Substitutions in a minibinder against a Pif1-like 2B domain protein

The starting design is an 86-residue helical minibinder set against a eukaryotic DNA helicase Pif1-like 2B domain-containing protein.

Target sequence: MPGNETVYKAVDMIMSEDPQDQLTFPEEFLNSLTPTGLPPYELKLKIGCIIMLLRNLAPSKGLCNGTRLIITKLQQNIIQAKSIDGTKTFLIPRIPLIPSQTNMPFKFKRLQFPIRFAFSMTINKSQGQTF

Starting binder: QNFFMSDEDLRLAIRAMVEQGLLKEDDDENGEYYKLLKEVVGEKGVKKLKKMVENIDKMSKKELQKLYDQITDALDKIDKIRKANQ

This is the structural model for those sequences.
């Protein structure tokens, strides 16, 4: 049904040659991590949502880190989105994402769409401050 | 990589990355992105990627997974080079 939420779970995988690390840091633990710059393990998306791209996919076409897009179609491993002005259509695949900063003794990779929900601050505080 | 995607999902993901940017620019383009791709995989590597994508519908799952891994690795390397140049 149009407008219904689609939930996209990532696939997380430890990047360690030490087999003990897999026992110490199981997938369920990795799923709970929220590293800066990575999408969450669970993305809850609807058609019409405004999202922000977290990686460069096609910079020459304007599909860059920080680009805002509007979701138009949700498939299992592809999201279709359009530019805010509606003139361009893009496909966003899942890609492997590795946190650039971590305080942990290991690295892991998250296979997920490189996007997040776009945040807006204009509704509450900005209107109040103007008056 | 040990995660699972179907043959169809791999084809869609590969085409999305390639057709939107990675291999989609003019030959005489001064575009930074295509230059960086050639730097990362070489002229032969670019030709190989183009040929593999042209034959994507005939690839086995193992071949598709390998191509997907090559493309995503190239994207990661390009991103690292761009960050180093900023």
């Amino acid at each position: 049904m149009p407008g219904n939420e689609t939930v996209y779970k990532a696939v997380d995988m430890i990047m360690s040659e030490d087999p003990q690390d897999q026992l110490t840091f199981p997938e369920e633990f990795l799923n709970s991590l929220t590293p800066t710059g990575l999408p969450p393990y669970e993305l809850k998306l609807k058609i019409g949502c405004i999202i922000m791209l977290l990686r460069n996919l096609a910079p020459s076409k304007g599909l860059c880190n920080g680009t805002r897009l509007i979701i138009t179609k949700l498939q299992q491993n592809i999201i279709q989105a359009k530019s805010i002005d509606g003139t361009k259509t893009f496909l966003i695949p899942r890609i492997p994402l590795i946190p650039s900063q971590t305080n942990m003794p290991f690295k892991f990779k998250r296979l997920q769409f490189p996007i997040r929900f776009a945040f807006s601050m204009t509704i509450n505080k900005s209107q109040g401050q103007t008056f | 990589q040990n995660f699972f995607m179907s043959d169809e999902d791999l084809r869609l993901a590969i085409r999305a990355m390639v057709e939107q940017g990675l291999l989609k620019e003019d030959d005489d383009e001064n575009g930074e992105y295509y230059k960086l791709l050639k730097e990362v995989v070489g002229e032969k590597g670019v030709k190989k990627l183009k040929k593999m994508v042209e034959n994507i519908d005939k690839m086995s799952k193992k071949e598709l997974q390998k191509l997907y891994d090559q493309i995503t690795d190239a994207l990661d390397k390009i991103d690292k080079i761009r960050k180093a140049n900023q």

All structures and outcomes here come from computation, and none from measurement.

The binder's first helix lays Asp9, Leu12, Ala16, Met17 and Gln20 across target Asn77, Ile78, Phe90, Leu91 and Pro93. From its fourth helix, Tyr68 and Thr72 reach target Arg94 and Pro96. Binder Phe3, in the N-terminal loop, rests on target Val11 and Leu111, while binder Tyr33 meets target Pro59. Each mutant is compared with the baseline, meaning the best design so far.

The first mutant combines Q20S and Y68M. Binder Gln20 lies against target Phe90 and Leu91 and hydrogen-bonds to the latter's backbone, while binder Tyr68 bonds to the backbone of target Arg94. Owing to this pair, the complex is predicted to weaken greatly. No reliable pose emerges. Serine is probably too short for one bond and methionine cannot make the other, but their effects cannot be separated.

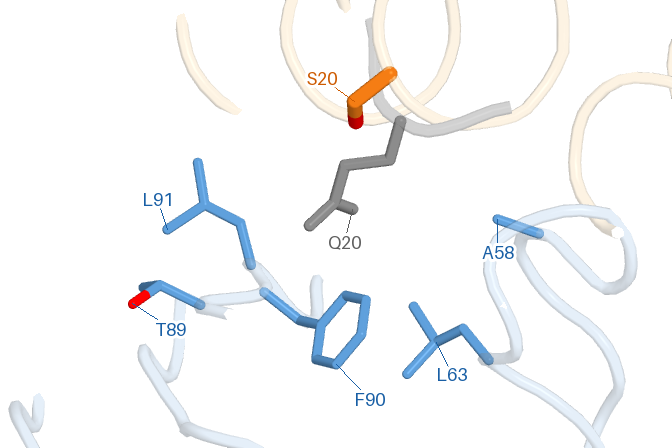
Q20S overlaid on the earlier pose, with the old side chain gray, the new one orange, and target residues including Phe90 and Leu91 blue. In every panel, a dashed line is a polar contact in that particular model; the text follows the consensus of the predictions, so the two can differ.

Y68F removes only the hydroxyl from the binder tyrosine that bonds to target Arg94. In a word, the prediction is worse. The binder's placement becomes uncertain even though the ring remains, which suggests that the hydrogen bond matters.

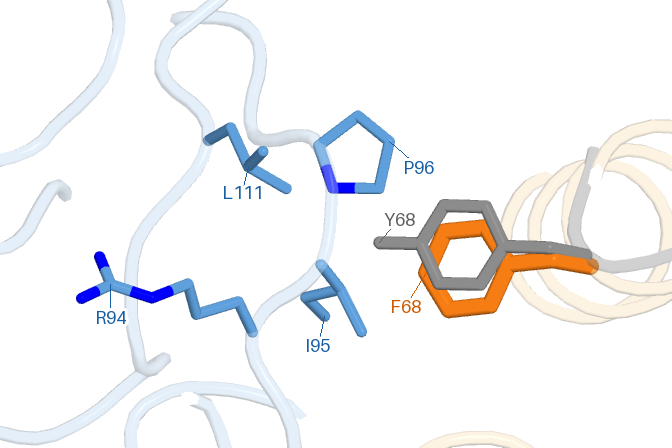
Y68F overlaid on the earlier pose, beside target Arg94, Ile95 and Pro96.

K24D reverses the charge of a binder loop residue that grazes target Lys61. This mutant is expected to bind more avidly than the baseline, and it becomes the new baseline. Contact with target Lys61 stays marginal, but replacing repulsion with attraction plausibly helps even at a distance. Elsewhere, binder Phe3 gains target Pro96 and Lys109, binder Tyr68 gains target Pro96, and binder Met5 leaves target Asn77.

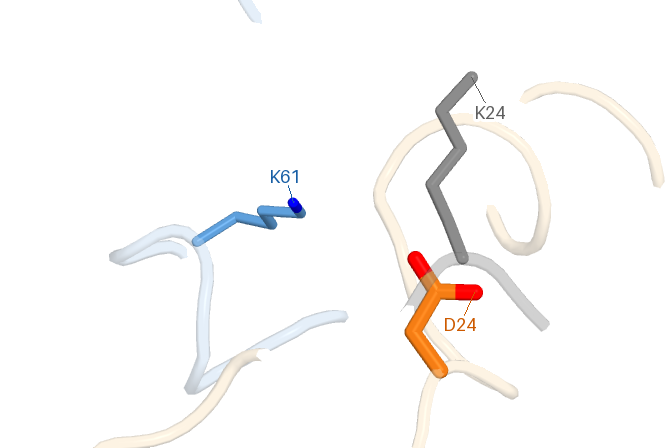
K24D beside target Lys61.

T72V changes a fourth-helix residue that sits against target Ile95 and Pro96. With it, the modelled grip on the target is far worse. The mutant has no dependable binding position. Valine is nearly the same size as threonine, so the missing hydroxyl is a suspect, although the contacts show no hydrogen bond to the target that would explain this.

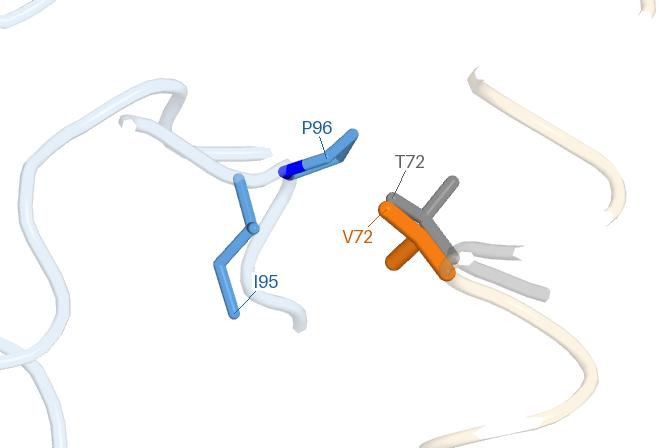
T72V beside target Ile95 and Pro96.

D79L replaces a fourth-helix aspartate that leans on target Arg55 and forms a salt bridge with it. Predicted affinity is flagged as sharply down. The complex cannot be placed with confidence. Leucine offers arginine no countercharge, so the lost salt bridge is the likely cause.

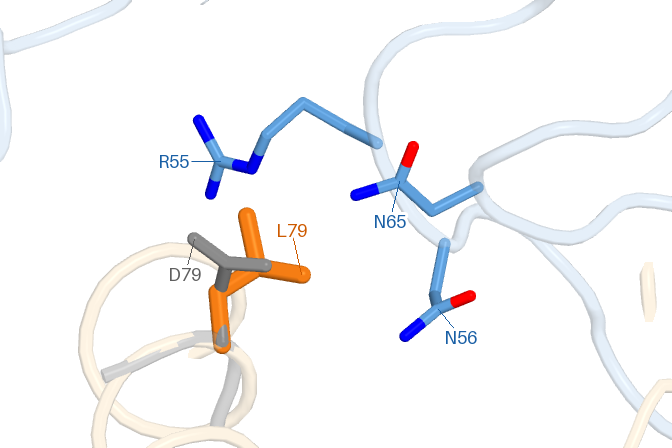
D79L overlaid on the earlier pose, near target Arg55, Asn56 and Asn65.

G21V adds a branched side chain to a binder loop position that skims target Ser60 and Lys61. The computation classes this mutant as affinity-reducing. The valine only brushes target Leu57. Binder Phe3 loses target Pro96 and Lys109 and binder Gln20 loses target Phe90, though binder Met5 regains target Asn77. The loop may need glycine's small size or backbone freedom to seat the binder well.

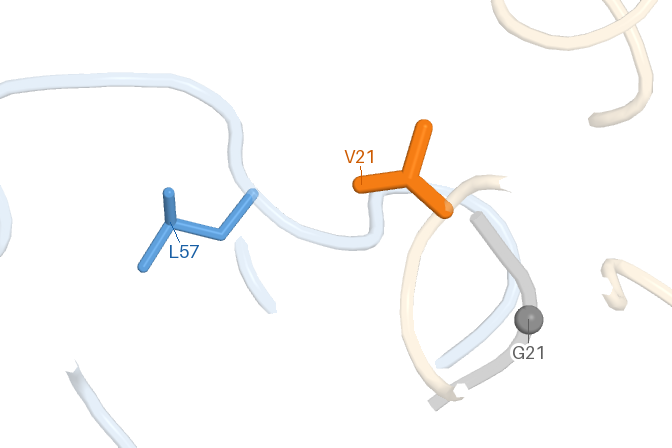
G21V near target Leu57, with the old binder overlaid on the new pose.

D9L alters the first-helix aspartate that touches and hydrogen-bonds to target Asn77. The modelled complex weakens greatly as a result. No trustworthy arrangement is found, probably because leucine cannot accept a hydrogen bond from the asparagine's amide.

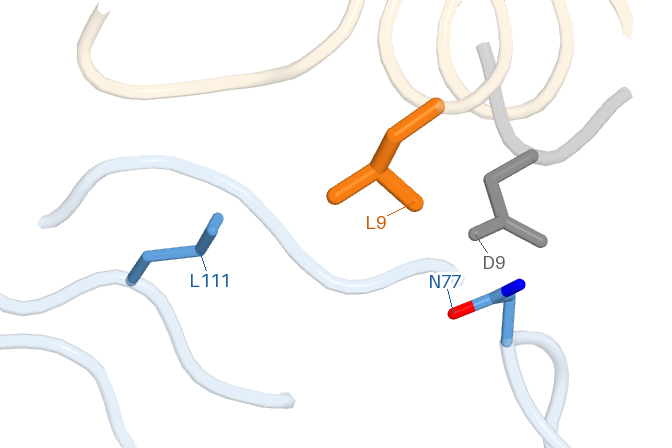
D9L with target Asn77 and Leu111.

Y68F comes up again, now alongside the retained K24D, where binder Tyr68 both bonds to target Arg94 and rests on target Pro96. Summed up briefly, the prediction is far worse. The pose is again unresolved, which supports a role for the hydroxyl in both backgrounds.

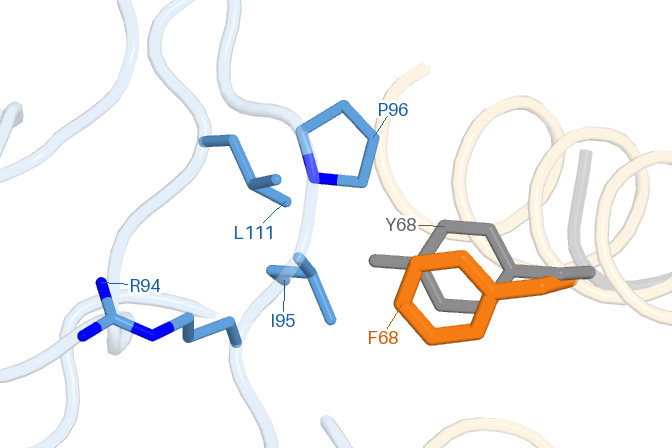
Y68F with target Arg94, Ile95, Pro96 and Leu111.

F4P changes a residue in the binder's N-terminal loop that has no lasting contact with the target. The mutant is predicted to bind more avidly than the baseline and is carried forward. Proline makes no steady contact either, and binder Phe3 loses target Pro96 and Lys109. The contacts do not explain the gain, though removing an unused aromatic group may help.

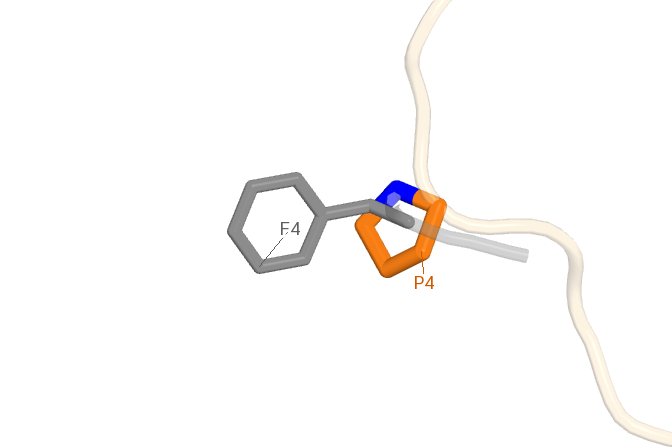
F4P, with no target residue close enough to draw.

A16Y puts a large ring where a first-helix alanine meets target Leu91. With this substitution, the binder is expected to grip far less well. It finds no convincing seat. The helix probably lies so close to the target here that a methyl group fits and a tyrosine does not.

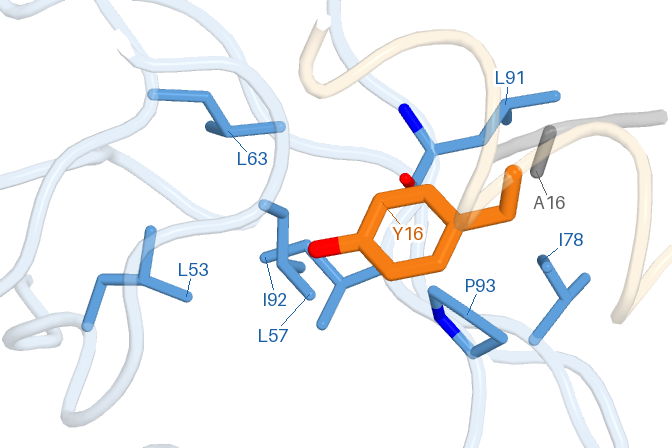
A16Y overlaid on the earlier pose, among target residues including Ile78, Leu91 and Pro93.

D24K and D79V come together, restoring the binder lysine at the fringe of target Lys61 and removing the aspartate paired with target Arg55. The flag on predicted affinity points steeply down. The docking is uncertain. Both substitutions take an acid away from a basic target residue, and the earlier single mutants suggest that either could contribute.

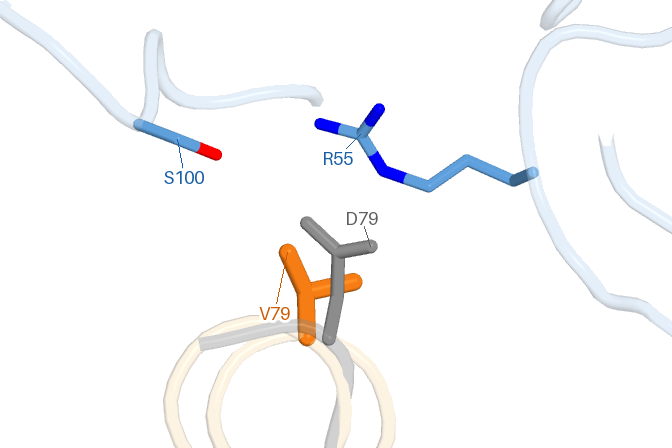
D79V overlaid on the earlier pose, with target Arg55 and Ser100.

The next mutant carries L12F and Y68R. Binder Leu12 rests on target Ile78, and binder Tyr68 engages target Arg94 and Pro96. The pair is classed as strongly affinity-reducing in the prediction. No clear pose results. Arginine may be a poor stand-in for the rigid ring and its hydroxyl, while the effect of the phenylalanine is not isolated.

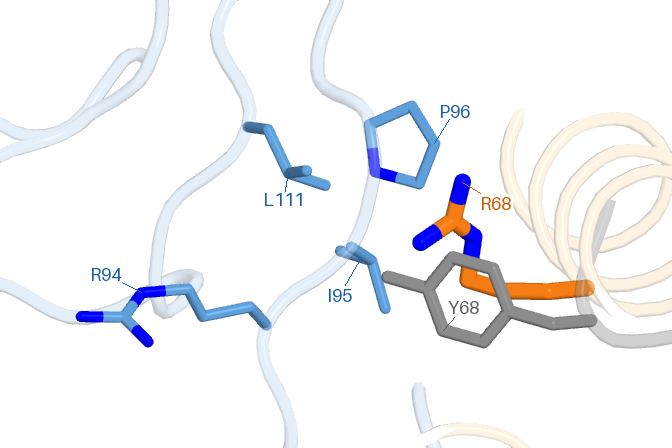
Y68R beside target Arg94, Ile95 and Pro96.

R82M replaces a fourth-helix arginine in glancing contact with target Asn56. Owing to R82M, the computed complex strengthens, and the substitution joins the baseline. Methionine touches that asparagine just as lightly, but binder Phe3 recovers target Pro96 and Lys109, and binder Met5 gains target Leu111. Removing a positive charge from the helix that faces target Arg55 may be what helps.

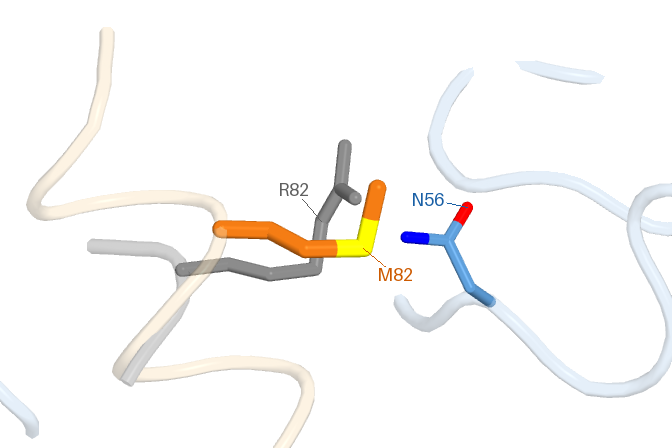
R82M beside target Asn56.

M5F exchanges the binder loop methionine lying on target Leu111 for an aromatic residue. The short verdict from the prediction is much worse. The binder no longer settles reliably, perhaps because a rigid ring cannot adapt to a space that suits a flexible chain.

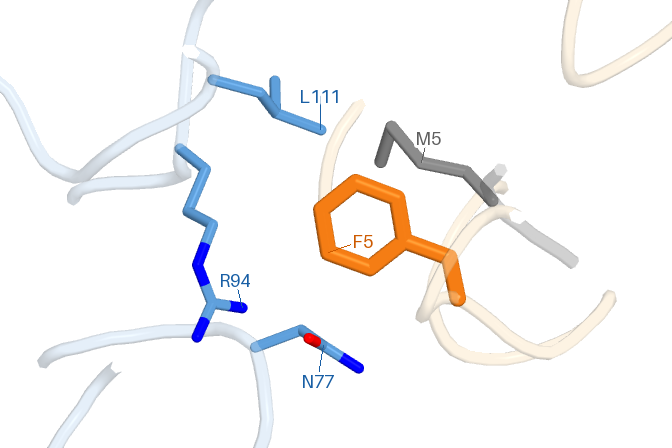
M5F with target Asn77, Arg94 and Leu111.

M5F is then paired with E8S. Binder Met5 contacts target Leu111, whereas binder Glu8, in the first helix, has no steady partner on the target. This binder is expected to bind far less avidly than the baseline. Its placement is unreliable, as with M5F alone, so the serine brings no evident rescue and its own effect is unknown.

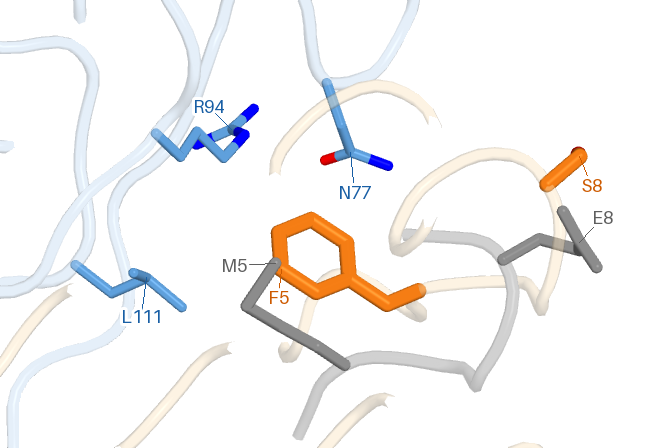
M5F and E8S with target Asn77, Arg94 and Leu111.

L12K introduces a charge where the binder's leucine rests on target Ile78. With it, the predicted grip is about the same, and the baseline is unchanged. Lysine still lies against the isoleucine, presumably using its hydrocarbon stem while the charged tip stays in solvent.

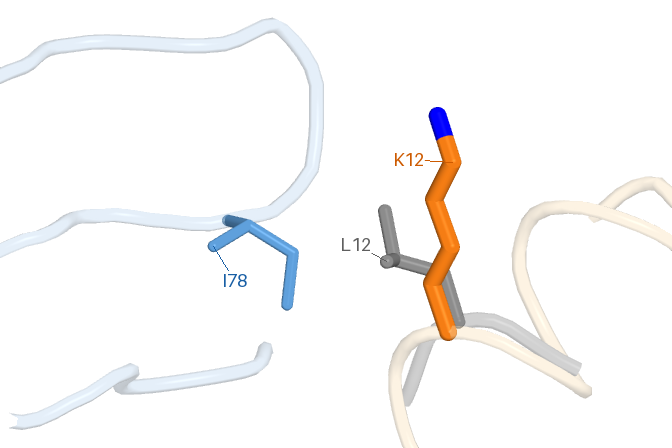
L12K beside target Ile78.

L75K changes a fourth-helix leucine that only just reaches target Asn56 and Leu57. Computed affinity is flagged as far lower. The lysine hydrogen-bonds to the backbone of target Asn56 and lies against target Leu57, yet binder Asp79 loses its packing and salt bridge with target Arg55. Binder Lys83 also ceases to sit near that like-charged arginine. The lost bridge appears to outweigh both this relief and the new contacts.

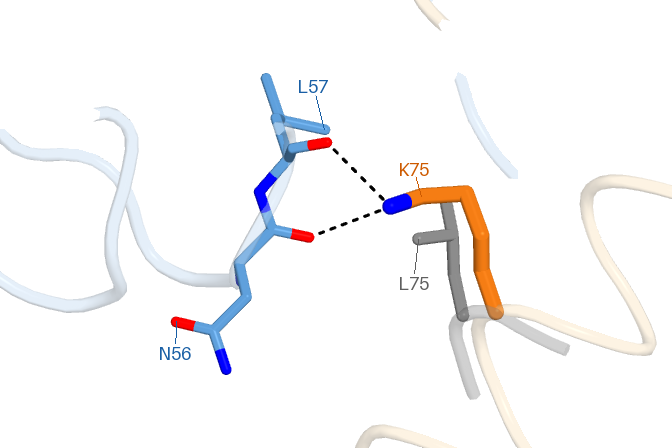
L75K with target Asn56 and Leu57.

P4Q and L75I are made together. In the current baseline, binder Pro4 touches target Val11 and binder Leu75 skirts target Asn56 and Leu57. The prediction classes the mutant as affinity-enhancing, and both substitutions are kept. The glutamine has no persistent target contact, while the isoleucine nestles against target Arg55. That packing is a plausible source of the gain, but neither change is tested alone.

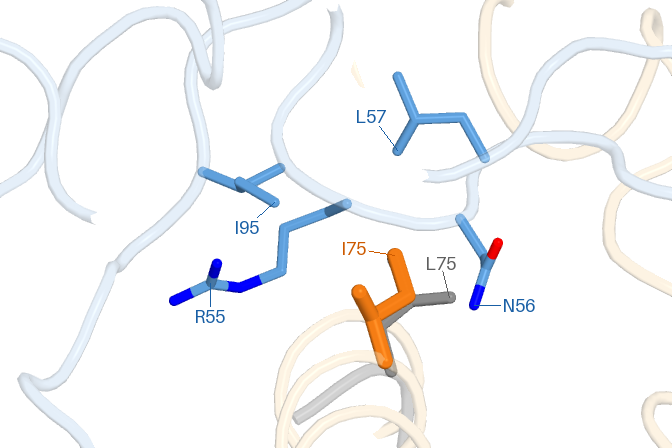
L75I with target Arg55, Asn56, Leu57 and Ile95.

L12Q is combined with G21R. Binder Leu12 now contacts target Asn77 and Ile78, and binder Gly21 lies at the edge of target Ala58, Ser60 and Lys61. Owing to these substitutions, the complex is predicted to weaken greatly. The glutamine keeps target Ile78 and hydrogen-bonds to target Gln75, and the arginine lies along target Leu57 and bonds to its backbone. However, binder Gln1, Gln20 and Leu22 lose their packing with target Met13, Phe90 and Leu57, respectively. The resemblance to G21V suggests a disturbed loop, though L12Q may share the blame.

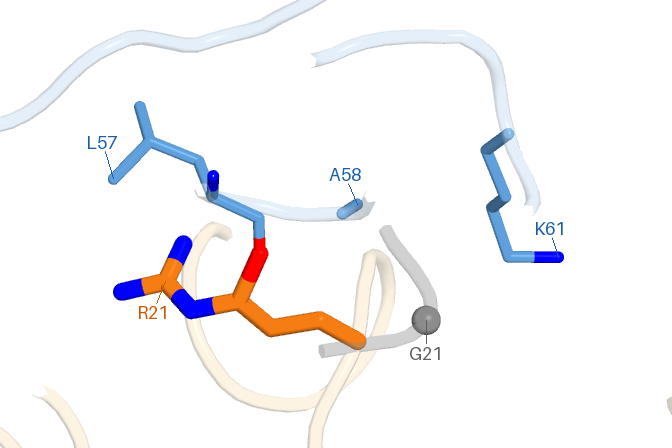
G21R with target Leu57, Ala58 and Lys61.

The best design overall is the mutant that adds P4Q and L75I. Relative to the start it carries F4Q, K24D, L75I and R82M, and it is predicted to bind far better, with a confidently modelled interface.

Final binder: QNFQMSDEDLRLAIRAMVEQGLLDEDDDENGEYYKLLKEVVGEKGVKKLKKMVENIDKMSKKELQKLYDQITDAIDKIDKIMKANQ

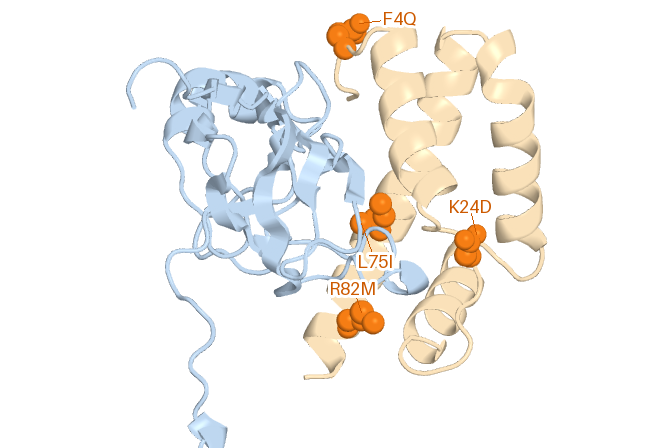
The whole final complex, with the target pale blue, the binder pale orange, and side chains that differ from the start as orange spheres.

The predictions favor a binder that keeps specific polar groups within a closely packed interface. On the fourth helix, these are Tyr68 for the backbone of target Arg94, Thr72 against target Ile95 and Pro96, and Asp79 for target Arg55. On the first helix, they favor Asp9 for target Asn77, a small residue at position 16 against target Leu91, and probably Gln20, which is changed only in a pair. Binder position 12 accepts either leucine or lysine against target Ile78. In the binder's loops, flexible Met5 and unencumbered Gly21 are preferred.

Charge also appears to matter near target Arg55 and Lys61. The predictions favor binder Asp24, which forms a salt bridge with target Lys61 in the final model, along with neutral methionine at binder position 82 and an aliphatic side chain at 75. They argue against lysine at binder positions 24 and 75, aromatic rings at 5 and 16, added bulk at 21, and nonpolar replacements at 9, 68, 72 and 79, even those of nearly the same shape.